The target is a FecR domain-containing protein from Paraburkholderia.

Target sequence: MQIERASQPVSVAVGSEVFASDRVTTGPASAVGITLRDNTLLTEGANSVLDLNKFAFNTTTYDGALDVSIKRGSLAVVDGKLAKANPEAVRYSTPTTTLGVRGTEFIIEVGGSGENGH

Starting binder sequence: GSLKPVTPEEVDELEKYYREKYDDENLEAWYIEYKDGSDYLAAAYKNILFVLYDDGELVPAEEALGFKITFLN

Here is the predicted structure of the unmutated complex.
Amino acid sequence: MQIERASQPVSVAVGSEVFASDRVTTGPASAVGITLRDNTLLTEGANSVLDLNKFAFNTTTYDGALDVSIKRGSLAVVDGKLAKANPEAVRYSTPTTTLGVRGTEFIIEVGGSGENGH
Amino acid sequence: GSLKPVTPEEVDELEKYYREKYDDENLEAWYIEYKDGSDYLAAAYKNILFVLYDDGELVPAEEALGFKITFLN
Repeated sequence: MQIERASQPVSVAVGSEVFASDRVTTGPASAVGITLRDNTLLTEGANSVLDLNKFAFNTTTYDGALDVSIKRGSLAVVDGKLAKANPEAVRYSTPTTTLGVRGTEFIIEVGGSGENGH
Repeated sequence: GSLKPVTPEEVDELEKYYREKYDDENLEAWYIEYKDGSDYLAAAYKNILFVLYDDGELVPAEEALGFKITFLN
């Protein structure tokens, strides 16, 4: 099943905006690009489940928050202004782990639900 | 092996240690929160996310946690 969420507008208003748990699910051979107001680029690969739990960005002060979960599949991220100005306000999560932002561009691939290795 | 719990206060010293051990001054480390509420050490090494095991070795997150992060810049 494919759900297109890339065309759903992220408000351009100055100040904080929070979307209730948007979930974007992609099927085989599909991908979704999402550009947030701070220029964060989220590219969801095929067979993926992505939750945009929170996004707020003040275009004057650069204050805000970004909270994204990739539950399955792949997510490519290009940092926007929020992450560059305030990396502590940005979190990416997998089913097992909450991560801070490091680097300017990265790919998260969730292959299963491992908790500890052996 | 299992993940080694760390405190946020230990992260800077561990980063210096693993930069020296792996001879990589660009290695970056930070703490991450596991679903049980414990904090563990994560490191970006060779553009791949690693996590610290209790034997003192960094293990690729894909092997340890079932996800992979590749850093492109």

Every structure and binding outcome described here is a computed prediction, not a measurement.

The first design makes the replacement F71E in the binder's fifth strand, where Phe71 rests against the target's Arg102 and Phe106. The variant is predicted to behave as a severely compromised binder. It has no reliable bound pose, probably because a charged carboxylate cannot replace the ring's nonpolar packing, even with an arginine nearby. The starting design remains the incumbent, the best so far.

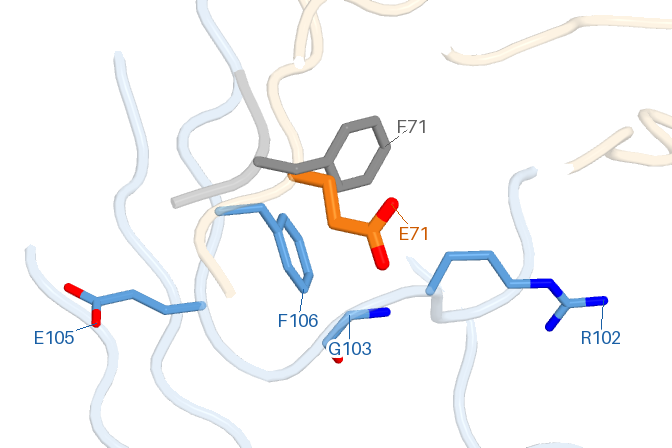
F71E laid onto the earlier pose near Arg102 and Phe106, with the old side chain gray, the new one orange and target residues blue. Here and below, any dashes link polar atoms that lie close in one sampled model; the text goes by what most predictions agree on, which may be fewer bonds.

Binder Tyr34, in the first strand, lies against target Thr96, while Leu72, in the terminal loop, bonds to the backbone of target Glu105 and touches Glu105 and Ile107. Consider Y34F with L72V, which together are expected to worsen binding. The pose is again too uncertain to read, and neither the lost hydroxyl nor the shorter side chain can be singled out.

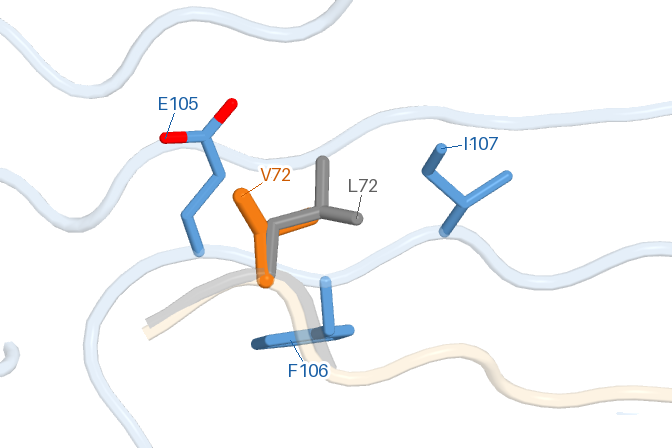
L72V beside target Glu105, Phe106 and Ile107.

The replacement Y34D, made alone, puts a small acid where the binder's tyrosine meets target Thr96. Swapping it in is predicted to leave a much stronger binder, and this becomes the incumbent. Asp34 only grazes target Thr96 and Thr97, so new packing does not explain the gain. A bulky ring may simply fit poorly beside this target loop.

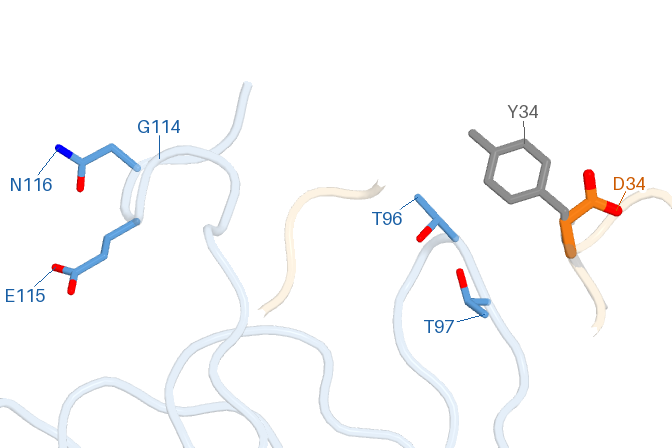
Y34D with target Thr96, Thr97 and Gly114 to Asn116.

T70Y changes a fifth-strand residue of the binder that pairs with target Ile107 through backbone hydrogen bonding. The variant behaves in the prediction as a poorer binder than the incumbent. Tyr70 keeps the pairing and adds packing on target Ile107 and Glu109, so more contact is not automatically better. Threonine's preference for strands may matter more.

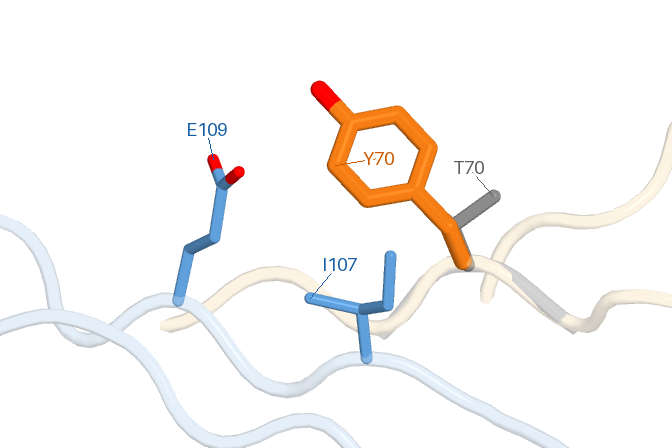
T70Y beside target Ile107 and Glu109.

Binder Tyr18, in the first helix, has no lasting target contact, whereas Ile69, in the fifth strand, sits against target Leu99, Phe106 and Ile108. Consider Y18L with I69V, a pair predicted to improve binding. Both are carried forward. Leu18 stays off the interface, and Val69 keeps Phe106 and Ile108 but gives up Leu99. The contacts offer no clear reason for the gain, which could come from either replacement.

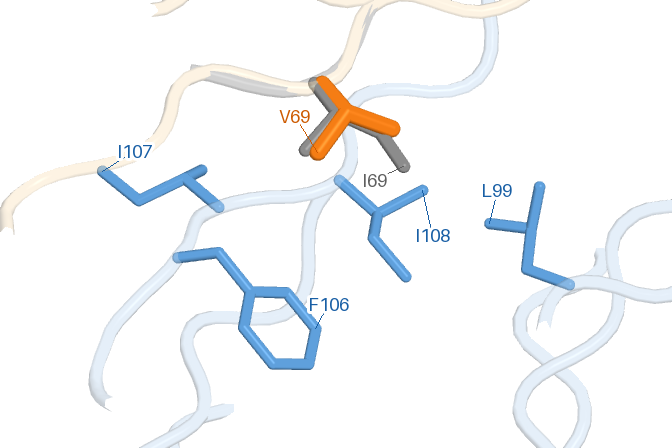
I69V among target Leu99, Phe106, Ile107 and Ile108.

W30L and F67I replace binder aromatics with aliphatic residues. Trp30, in the first strand, leans on target Arg102, and Phe67, in the fifth, covers target Thr94, Thr97, Leu99 and Val110. Swapping in both is expected to leave a far weaker binder. Leu30 still reaches Arg102, but Ile67 loses Thr97 and Leu99. Binder Lys35 also loses its backbone bond to target Thr96, and Val69 leaves target Phe106. New contacts, including a salt bridge from binder Glu28 to Arg102, apparently cannot make up for the disturbed packing.

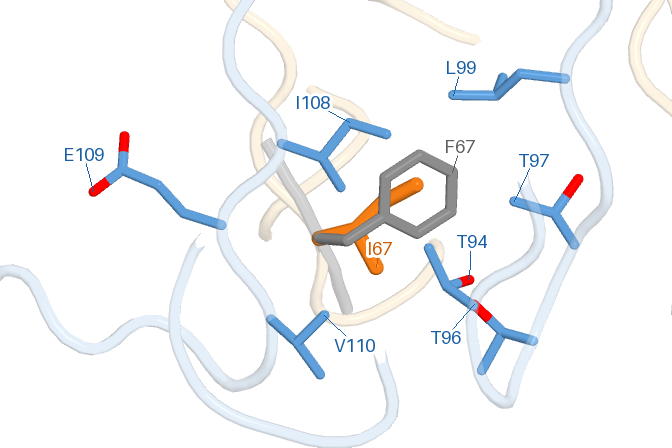
F67I with target Thr94, Thr97, Leu99 and Val110.

N47G removes the side chain of a binder loop residue that makes no consistent target contact. The variant is predicted to bind about as well as the incumbent and is not kept. Gly47 is equally uninvolved, and the loop seems to tolerate the added flexibility.

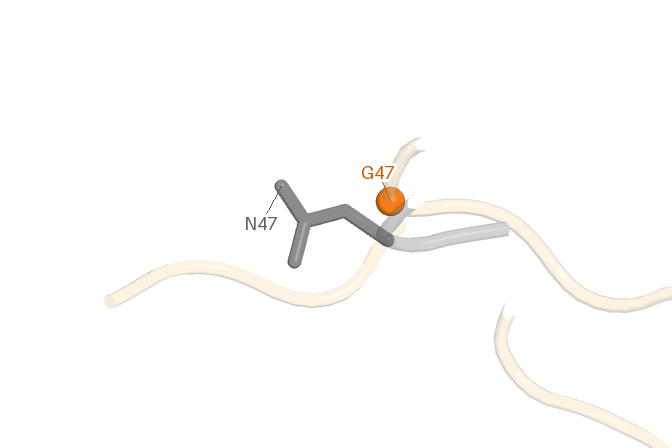
N47G, with no target residue close enough to draw.

Binder Tyr53, in the third strand, also lies off the interface. Consider Y53G, which is expected to leave binding essentially alone. Gly53 makes no contact, and although binder Asn73 gains a hydrogen bond to target Thr104, that brings no evident advantage. The incumbent stands.

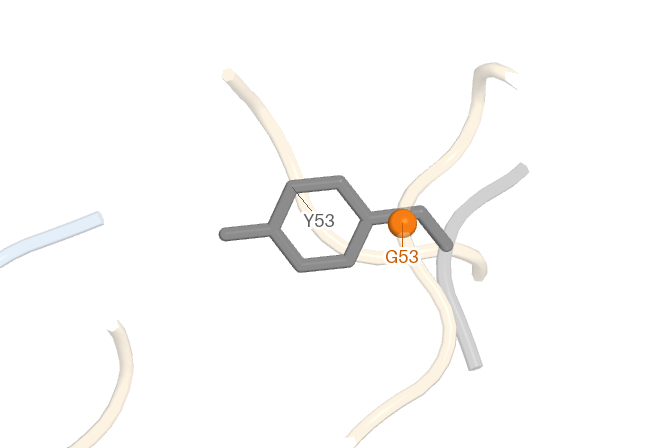
Y53G, with no target residue near enough to show.

The next design combines E62S, at a noncontacting position in the binder's second helix, with F67M, at the ring covering target Thr94, Thr97, Leu99 and Val110. Swapping these in is predicted to leave a much weaker binder. Ser62 stays clear of the target, Met67 misses Val110, and binder Glu33 and Lys35 lose their backbone bonds to target Thr98 and Thr96. Flexible methionine may brace this region less well than a flat ring, though E62S could contribute.

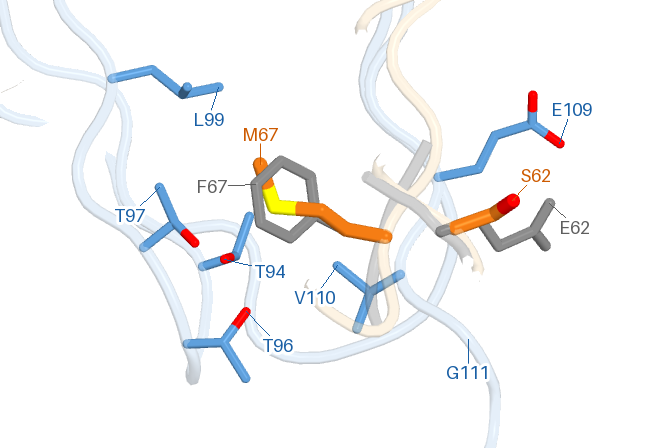
F67M and E62S, with target Thr94, Thr97, Leu99 and Val110.

Y31A, in the binder's first strand, is paired with Y53G, and neither tyrosine has a persistent target contact. The variant is modelled as an improved binder and becomes the incumbent with both replacements. Neither new residue engages the target. Since Y53G alone was neutral, the gain points to Y31A, by itself or in combination, perhaps through how the binder's sheet settles.

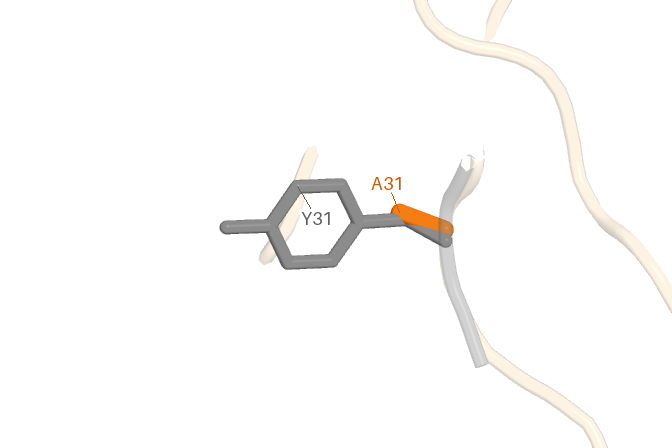
Y31A, with no target residue within drawing range.

In this incumbent, binder Trp30 both rests on target Arg102 and hydrogen-bonds to the backbone of target Leu99. Consider W30Y, which is predicted to worsen binding and is set aside. Tyr30 holds neither contact. Being aromatic seems insufficient here, as tryptophan offers a broader face and a differently placed hydrogen-bond donor.

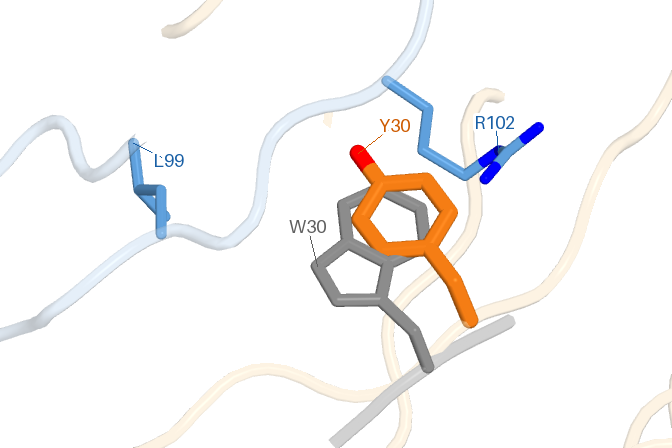
W30Y near target Leu99 and Arg102.

L49Y enlarges a third-strand residue of the binder that only brushes target Leu99, and it comes with F67M at the ring spanning target Thr94, Thr97, Leu99 and Val110. Swapping in the pair is expected to leave a weaker binder. Tyr49 now presses on Leu99, as does binder Val69, but binder Ile32 loses Thr97 and Leu99, and Met67 again misses Val110. The extra bulk seems to redistribute packing without improving it.

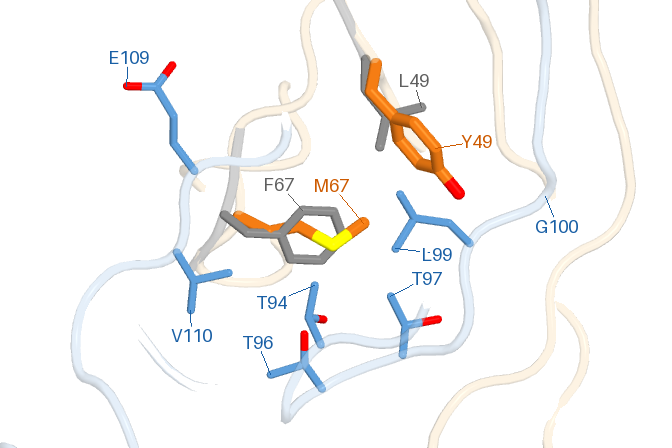
F67M and L49Y, with target Thr94, Thr97, Leu99 and Val110.

F71Q removes the binder ring lying on target Arg102 and Phe106, while N73R replaces the terminal residue that touches target Thr104 and hydrogen-bonds to it, backbone included. The variant is predicted to be a compromised binder. Gln71 only skims the site, Arg73 trades Thr104 for packing and backbone bonding with target Glu105, and binder Ile32 loses target Leu99. Losing the ring is a plausible cause, but so is losing the hold on Thr104.

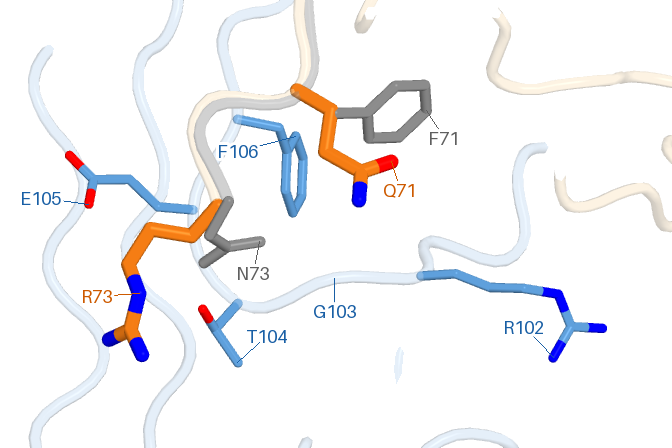
N73R and F71Q beside target Arg102 to Phe106.

Binder Asp34 grazes target Thr96 and Thr97, and Val69 sits on target Phe106 and Ile108. Consider D34S with V69I, which together leave predicted binding about level and are not adopted. Both new residues keep the same contacts, and binder Lys35 gains packing on the two threonines. Unless the effects cancel, position 34 benefits from small size more than from charge, and position 69 accepts either branched residue.

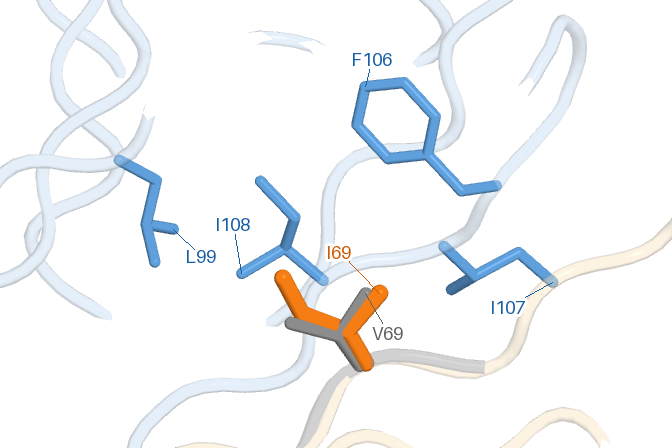
V69I among target Leu99, Phe106, Ile107 and Ile108.

F67H and F71V change the binder ring on target Thr94, Thr97, Leu99 and Val110 together with the one on target Arg102 and Phe106. Swapping in both is predicted to leave a far weaker binder. His67 hydrogen-bonds to the two threonines and still touches Leu99 and Val110, but Val71 scarcely reaches the target and binder Val69 loses Phe106. The new bonds probably cannot repay the lost hydrophobic packing, though the blame cannot be divided.

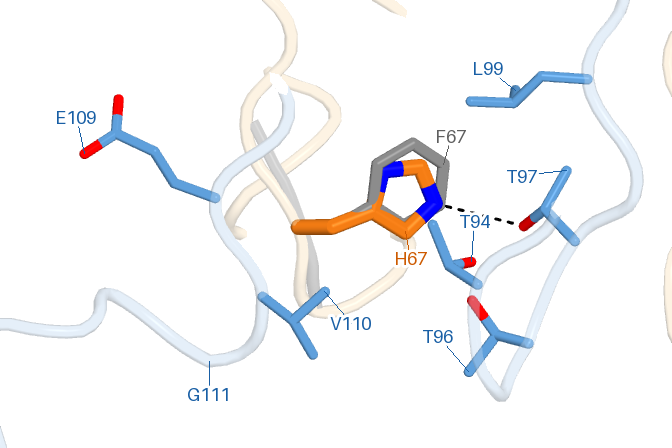
F67H with target Thr94, Thr97, Leu99 and Val110.

L65F alters a residue in the binder's second helix whose backbone hydrogen-bonds to target Thr96. The variant is modelled as equivalent to the incumbent and is not kept. Phe65 preserves the bond and adds packing on Thr96, which suggests that extra bulk is tolerated here but earns little.

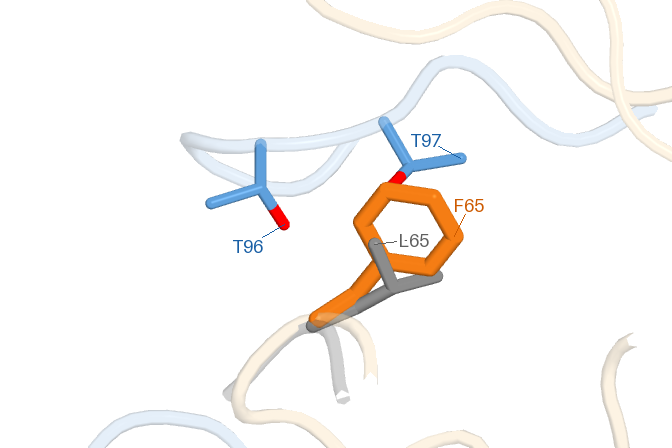
L65F beside target Thr96 and Thr97.

Binder Glu33, in the first strand, pairs with the backbone of target Thr98. Consider the charge reversal E33K, which is expected to leave binding much as it is, so the incumbent stays. Lys33 keeps the pairing, presumably because it does not depend on side-chain charge.

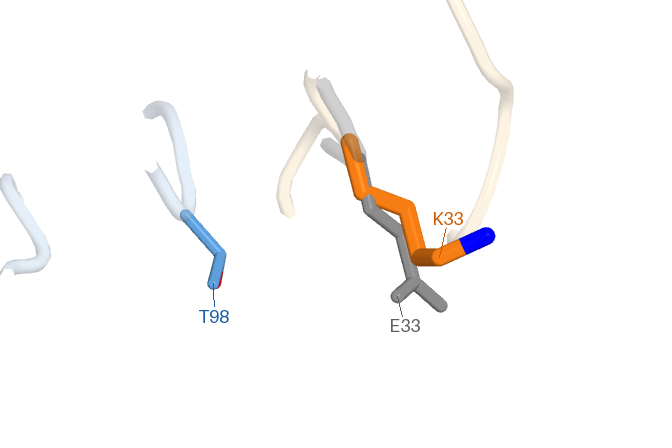
E33K beside target Thr98.

The best design overall carries Y18L, Y31A, Y34D, Y53G and I69V. It is predicted to bind far better than the starting design, with a confidently modelled interface.

Final binder sequence: GSLKPVTPEEVDELEKYLREKYDDENLEAWAIEDKDGSDYLAAAYKNILFVLGDDGELVPAEEALGFKVTFLN

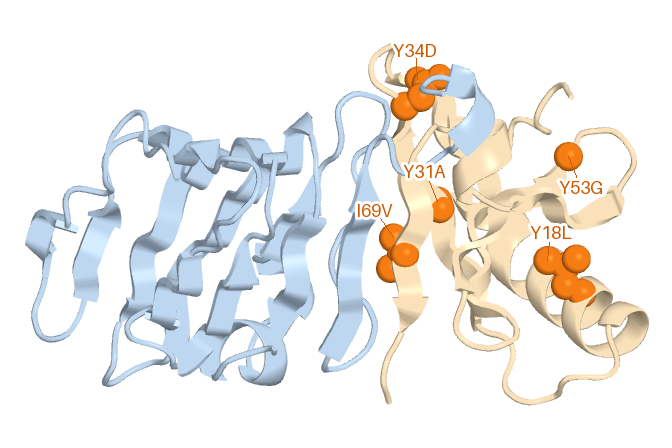
The final complex, with the target pale blue, the binder pale orange and side chains that differ from the start as orange spheres.

For this target, the predictions favor backbone pairing along two stretches. Binder positions 66, 68, 70 and 72 pair with target Gly111, Glu109, Ile107 and Glu105, while positions 33 and 35 pair with target Thr98 and Thr96. Position 33 accepts either charge, but position 70 prefers threonine to tyrosine.

The favored side chains are large hydrophobic rings at three binder positions: Trp30 against target Arg102 and Leu99, Phe67 over target Thr94, Thr97, Leu99 and Val110, and Phe71 on target Arg102 and Phe106. Every design that replaces one is predicted to bind worse, although only positions 30 and 71 are tested alone. Valine or isoleucine suits position 69, against target Phe106 and Ile108. Binder Ile32, Leu72 and Asn73 complete the interface and are reasonable to retain.

The predictions also favor a small polar residue at binder position 34 and, less directly, a small one at 31. They argue against an acid at 71, smaller or more polar substitutes for the three rings, and bulk added merely to increase contact.